User: What surface of the target does this minibinder cover?

Advisor: The target is a cyclic nucleotide-binding domain-containing protein from Spirochaetota. The binder lies along its C-terminal helix and covers neighboring helices and strands, a hydrophobic surface bordered by charged residues. All structures and outcomes here are computed, not measured.

User: Here are the sequences.

Target: MSKITEDFIKFGFEGESGLTAEFIQKYSIKFPKNKIVFHEGERSSDVYYILEGSVFVTKKMHDTYKVLTYLEKGDIFGEMGVLEETIRSATIITREDSTFLKFTKEEFKEILKIHPRWIDKIIQDMSERIIKMIQKL

Starting binder: QSTRRQLKILKRLLKAIKKYKKSNKNNDKDYFEFAYDELKFPYKLAEFSGNKEIVKMLKEVKKEIKKLI

Modelled complex:
Amino acid sequence: MSKITEDFIKFGFEGESGLTAEFIQKYSIKFPKNKIVFHEGERSSDVYYILEGSVFVTKKMHDTYKVLTYLEKGDIFGEMGVLEETIRSATIITREDSTFLKFTKEEFKEILKIHPRWIDKIIQDMSERIIKMIQKL
Amino acid sequence: QSTRRQLKILKRLLKAIKKYKKSNKNNDKDYFEFAYDELKFPYKLAEFSGNKEIVKMLKEVKKEIKKLI
Repeated sequence: MSKITEDFIKFGFEGESGLTAEFIQKYSIKFPKNKIVFHEGERSSDVYYILEGSVFVTKKMHDTYKVLTYLEKGDIFGEMGVLEETIRSATIITREDSTFLKFTKEEFKEILKIHPRWIDKIIQDMSERIIKMIQKL
Repeated sequence: QSTRRQLKILKRLLKAIKKYKKSNKNNDKDYFEFAYDELKFPYKLAEFSGNKEIVKMLKEVKKEIKKLI
């Protein structure tokens, strides 16, 4: 049993509502406002869950940089590394002081195996974000 | 159950895409490219979970988005 699986079982959710303070203390990382978490084109695969704050998702398109959307508390980014796409497809910049949970791709895969309700949440949240983006066009 | 919730949100997403298509807009392909990429992860998760209904719906959504790219 992996260390993160043991920690998640032991410290993960307090009931069905959220993560325990112990889990957050162990796996959280803080970024100040206006910091790049990772660059488009970077080879990396860590997955981030937003506990507090928000980020811009940006890409270089033609001759300009474009903010495509922003992500906030409860959203996940960097997830494509889990699916063996290790080249980052966007630059992620903190929009405000932010706190994330940071997982390796292997750690994130283990969490999904033991907590499959996160799959439902991921599909729900990503779909809702895309709907909102389309509706504003 | 989770499949029912997933189908409901994906039907709403498909409806939003179809509504956009009925508009006379065509200058948003960067946003639809982003949406297409973002849906790769939910699609692979649905495949991993063996949820054939969700895989089929996500395939339809991705197909309709691709027409706007």

Each design is compared with the parent, the best binder so far. What happens with S to M at position 2, R to N at 12, D to R at 28 and Y to I at 31?

Advisor: This design ranks lower. The binder's N12 loses the salt bridge to target E128, R28 brings positive charge near target K66, and the smaller I31 no longer reaches target L68. Any of these could contribute.

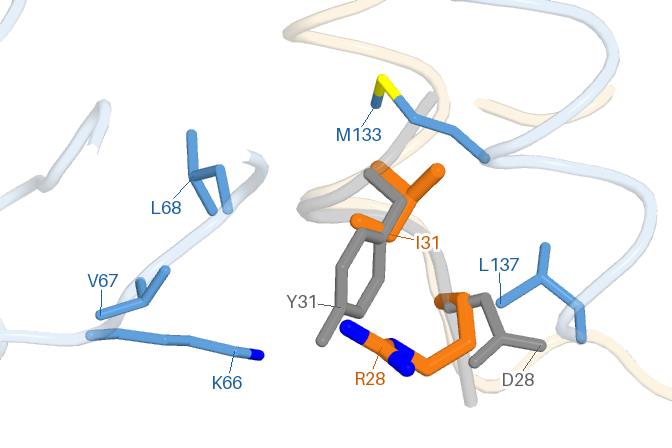
Y to I at position 31 and D to R at 28 near target K66, L68 and M133, with old side chains gray, new ones orange and target residues blue. Throughout, dashed lines are the polar contacts of just the one model drawn; the description keeps to bonds found in a majority of the models.

User: And I to Y at position 9, I to M at 17, D to M at 30 and I to F at 54?

Advisor: It comes out behind in the prediction. The binder's I9 lies across target Q124, S127, E128 and I131, whereas Y9 meets only Q124, with a hydrogen bond. The other substitutions add packing, apparently too little to compensate.

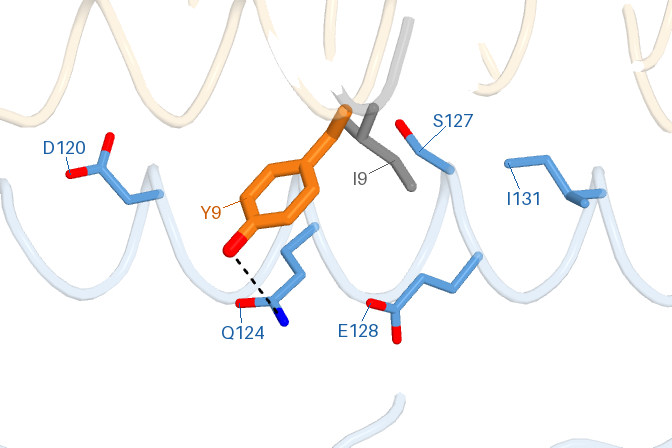
I to Y at position 9, with target Q124, S127, E128 and I131.

User: What about R to Y at position 5, and F to Y at 32, 34 and 41?

Advisor: The calculation strongly disfavors this design and finds no reliable binding arrangement. The parent's F41 sits among target V82, L83, F108, I122 and M126, where burying a hydroxyl could be costly, though the cause cannot be isolated.

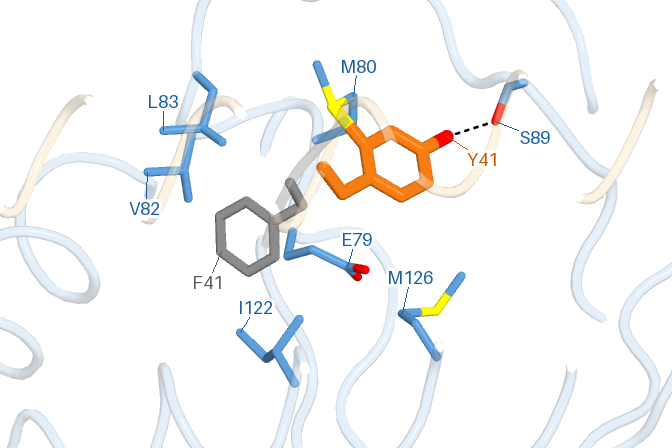
F to Y at position 41, with target V82, L83, I122 and M126.

User: Next is S to A at position 2, D to N at 37, K to R at 40 and K to W at 44.

Advisor: These are predicted to improve binding, and the design becomes the parent. The binder's K44 contacts only target L83, while W44 spreads over V82, L83, K109 and L112, a patch that plausibly suits a broad ring. R40 trades packing against target M80 for a salt bridge to E85. No substitution can claim the gain alone.

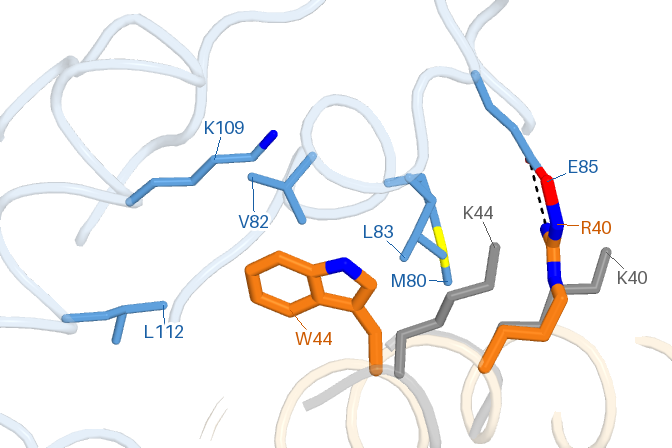
K to W at position 44 and K to R at 40, with target V82, L83, E85 and L112.

User: How about Q to M at position 6, F to Y at 32, F to M at 41 and L to M at 45?

Advisor: The design ranks far lower. The binder's M6 cannot keep the hydrogen bond to target D120, and M41 gains target L83 but loses F108 and I122, suggesting a poorer fit than the ring. Y32 and M45 keep their predecessors' partners.

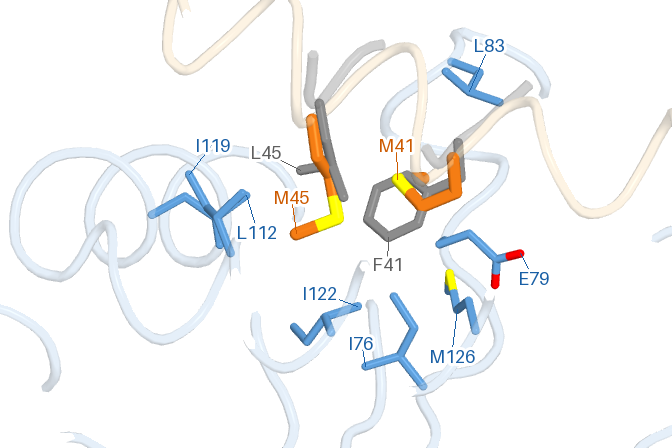
F to M at position 41 and L to M at 45, with target L83, I119, I122 and M126.

User: And L to V at position 13, E to K at 38, R to M at 40 and F to Q at 41?

Advisor: This falls far behind in the prediction, with no trustworthy complex to inspect. A polar Q41 probably suits the target's oily pocket poorly, but the binder also shortens a hydrophobic side chain and changes two charges.

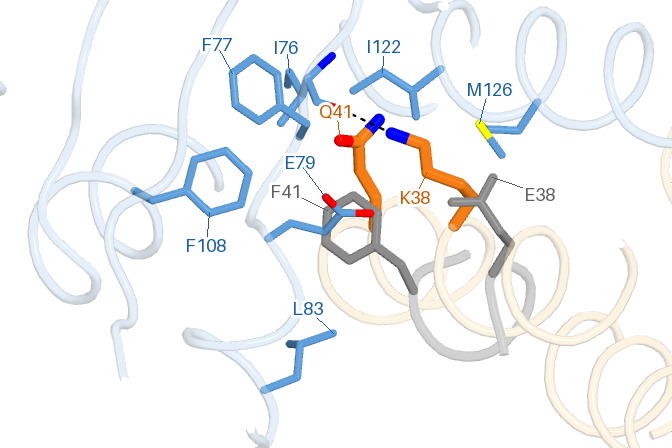
F to Q at position 41 and E to K at 38, with target E79, F108 and M126.

User: What follows from A to V at position 2, L to R at 10, D to T at 30 and E to A at 38?

Advisor: Binding is predicted to be greatly impaired. Binder positions 2 and 30 lose target D120 and M61, and R10 finds no stable partner. A38 escapes the like charge of target E79 and touches I130 instead of M126. These contacts do not readily explain so large a drop.

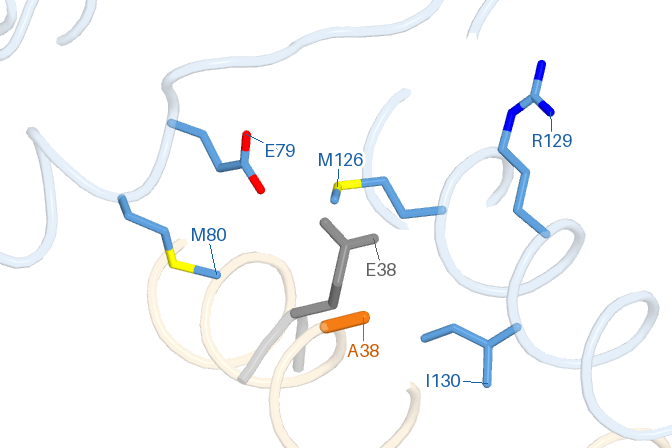
E to A at position 38, with target E79, M126 and I130.

User: What about E to M at position 38 with F to W at 41?

Advisor: The calculation disfavors the pair. The binder's M38 packs against target M126 and I130, but W41 loses M126, and nearby W44 loses target L112. The larger ring may fit the pocket less well.

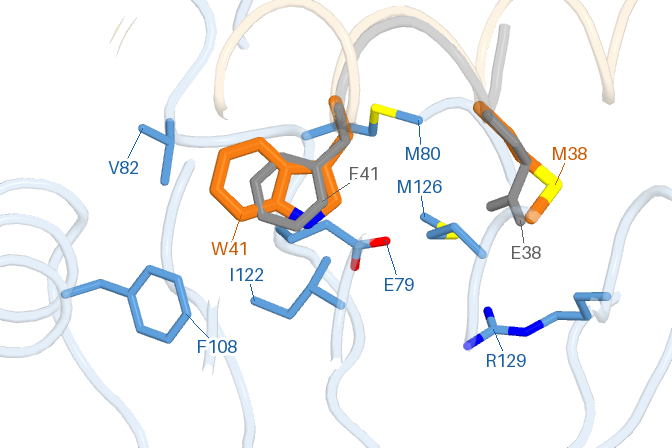
F to W at position 41 and E to M at 38, with target F108, I122 and M126.

User: And F to Y at position 34 with E to Q at 38?

Advisor: The ranking is about unchanged, so the parent stays. The binder's Y34 keeps target V57, L68 and T69 and adds M133, while Q38 replaces a like-charge encounter with a hydrogen bond to target E79. Losses along the binder's first helix may offset this.

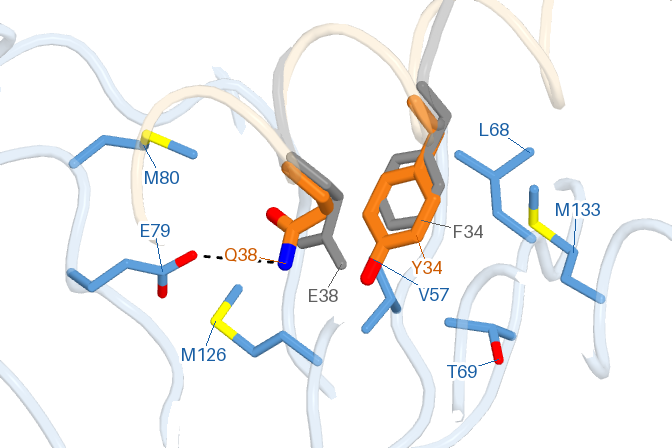
F to Y at position 34 and E to Q at 38, with target L68, E79 and M133.

User: Next is R to H at position 5, F to L at 32, F to N at 41 and A to I at 46.

Advisor: It ranks much lower, and the binder's placement is uncertain. A small, polar N41 would probably leave the target's pocket underfilled, although the other substitutions may share responsibility.

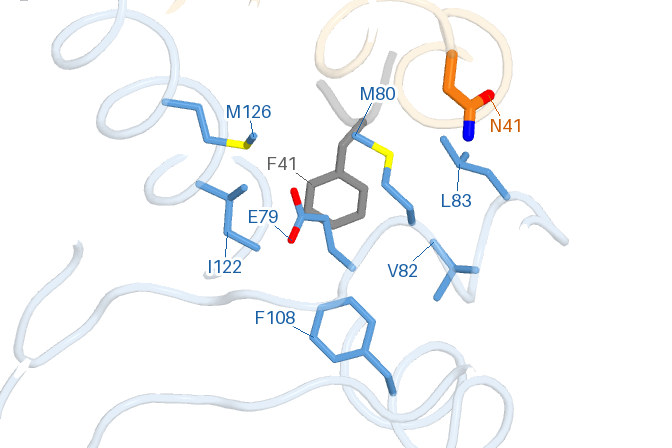
F to N at position 41, overlaid on the parent's pose, with target V82, F108, I122 and M126.

User: How does D to W at position 28 with L to N at 39 fare?

Advisor: It comes out behind in the prediction, and the binder shifts. W28 gives up a salt bridge to target K66 for packing against M133 and I134 and a hydrogen bond to the M133 backbone. N39 leaves target I130 for L83, and binder A2 and R5 lose target D120. The new contacts apparently do not repay these losses.

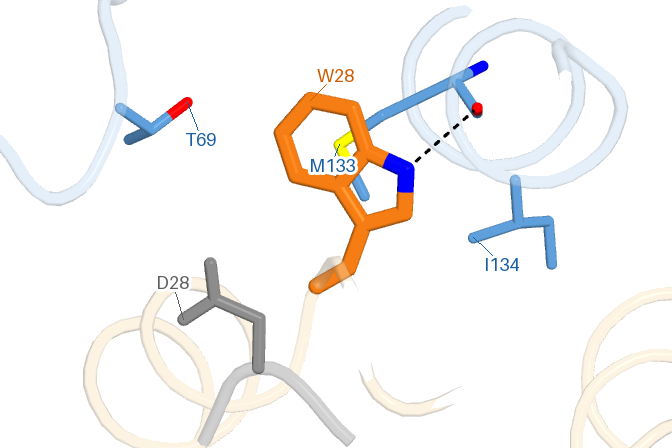
D to W at position 28, with the old binder overlaid on the new pose, near target M133 and I134.

User: And L to A at position 13 with Y to L at 20?

Advisor: A large impairment of binding is predicted. The binder's A13 keeps target I131 but loses I130, while L20 loses target L137 and only grazes I134. Both shrink, probably leaving the hydrophobic face of the target's last helix less covered.

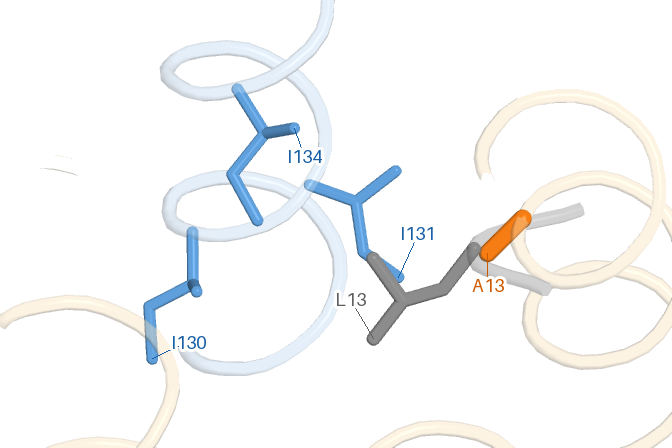
L to A at position 13, with target I130, I131 and I134.

User: What about P to V at position 42 with S to R at 49?

Advisor: The calculation strongly favors this design, which becomes the parent. The binder's V42 packs against target I123 as well as M126, and removing proline may steady the helix. Where S49 hardly reaches target I119, R49 lies against P116 and I119 and forms a salt bridge with D120, which binder R5 releases. Either substitution, or both, could drive the gain.

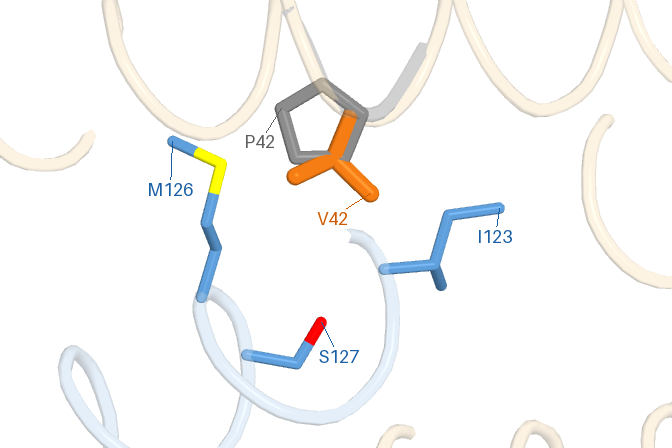
P to V at position 42, with target I123, M126 and S127.

User: Then Y to R at position 31, F to M at 32, A to L at 46 and R to D at 49?

Advisor: This design ranks lower. The binder's D49 loses all of the arginine's contacts, including the salt bridge. R31 loses target L137 and puts positive charge beside K66, and M32 only brushes L137. Added packing between binder L46 and target I123 seems insufficient.

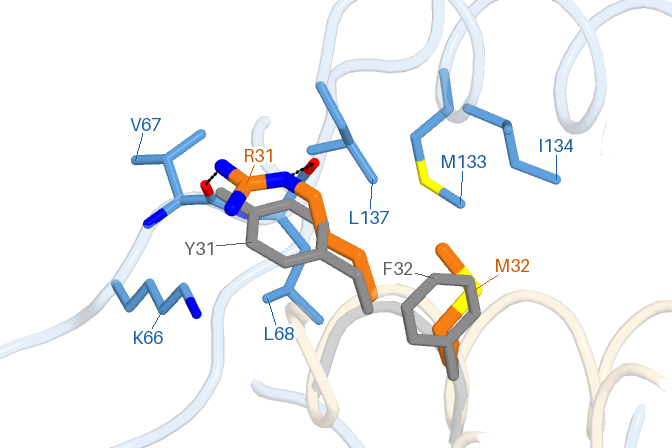
Y to R at position 31 and F to M at 32, with target K66, L68 and L137.

User: And R to E at position 12, F to A at 32, E to D at 38 and L to N at 45?

Advisor: The prediction puts it far behind. The binder's E12 loses the salt bridge to target E128, and polar N45 loses target I119 and I122. A32 and D38 keep their partners, so positions 12 and 45 are the likelier causes.

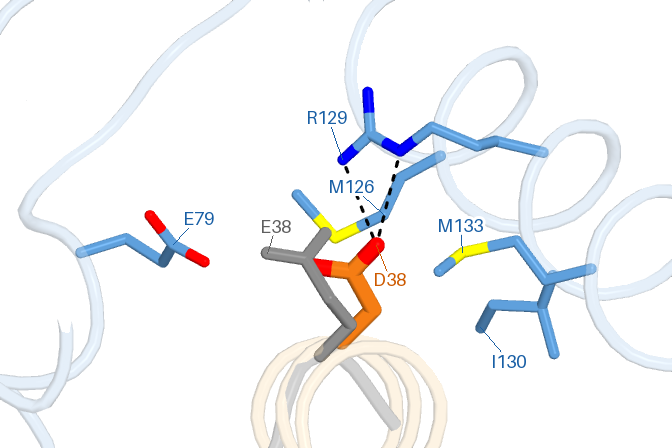
E to D at position 38, with target E79, M126, R129 and I130.

User: What about I to M at position 17 with R to Q at 40?

Advisor: Predicted binding is essentially unchanged, and the parent stays. Binder position 17 skims target I134 either way. Q40 loses the salt bridge to target E85, suggesting that this bridge is dispensable here.

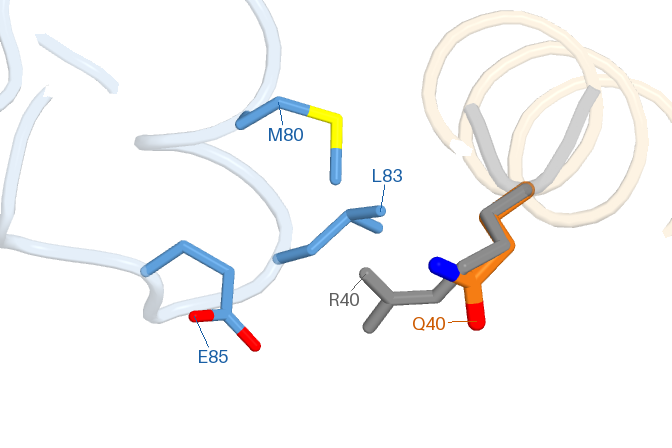
R to Q at position 40, with target M80, L83 and E85.

User: And L to V at position 39 with F to I at 48?

Advisor: It ranks about level and is not carried forward. The binder's V39 loosens contact with target I130, and I48 keeps target I119 but loses L112 and K113. Both positions seem to tolerate smaller hydrophobic residues.

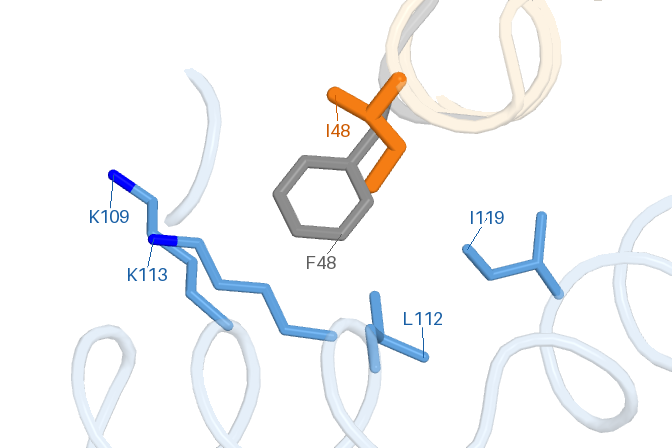
F to I at position 48, with target L112, K113 and I119.

User: How about V to T at position 42 with A to V at 46?

Advisor: This pair is disfavored by the calculation. The binder's T42 keeps target I123 and M126 but brings a hydroxyl to that nonpolar surface. V46 packs against target I123, while binder F41 loses target M126. Polarity or crowding could be responsible.

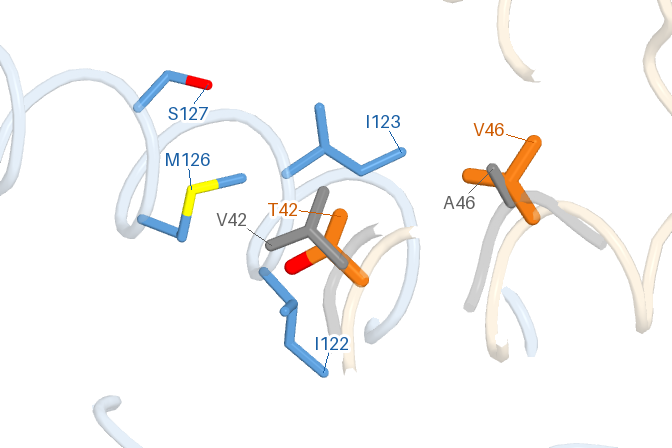
V to T at position 42 and A to V at 46, with target I122, I123 and M126.

User: Which design is best overall?

Advisor: The one carrying A2, N37, R40, V42, W44 and R49. It ranks far above the start, with a confidently predicted interface.

Final binder: QATRRQLKILKRLLKAIKKYKKSNKNNDKDYFEFAYNELRFVYWLAEFRGNKEIVKMLKEVKKEIKKLI

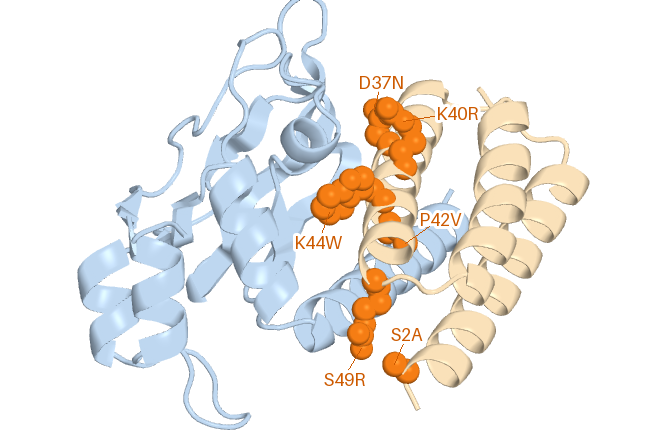
The final complex, with the target pale blue, the binder pale orange and side chains that differ from the start as orange spheres.

User: What does this target want from a binder?

Advisor: The predictions favor a hydrophobic center, though grouped substitutions make individual assignments inferences. Binder F41 fills the pocket around target V82, F108 and M126, and every design replacing it ranks lower. Beside it, they favor a broad ring at 44 and nonpolar V42 and L45. Binder I9, L13, Y20, Y31 and F32 cover the target's last helix, while F or Y at 34 covers the strands.

At the rim, the predictions favor binder R49 and Q6 facing target D120, R12 facing target E128, and D28 facing target K66. Binder positions 17, 39, 40 and 48 look more forgiving. The changes to avoid are polar residues in the hydrophobic center, shrinking binder positions 13 and 20 together, and positive charge beside target K66.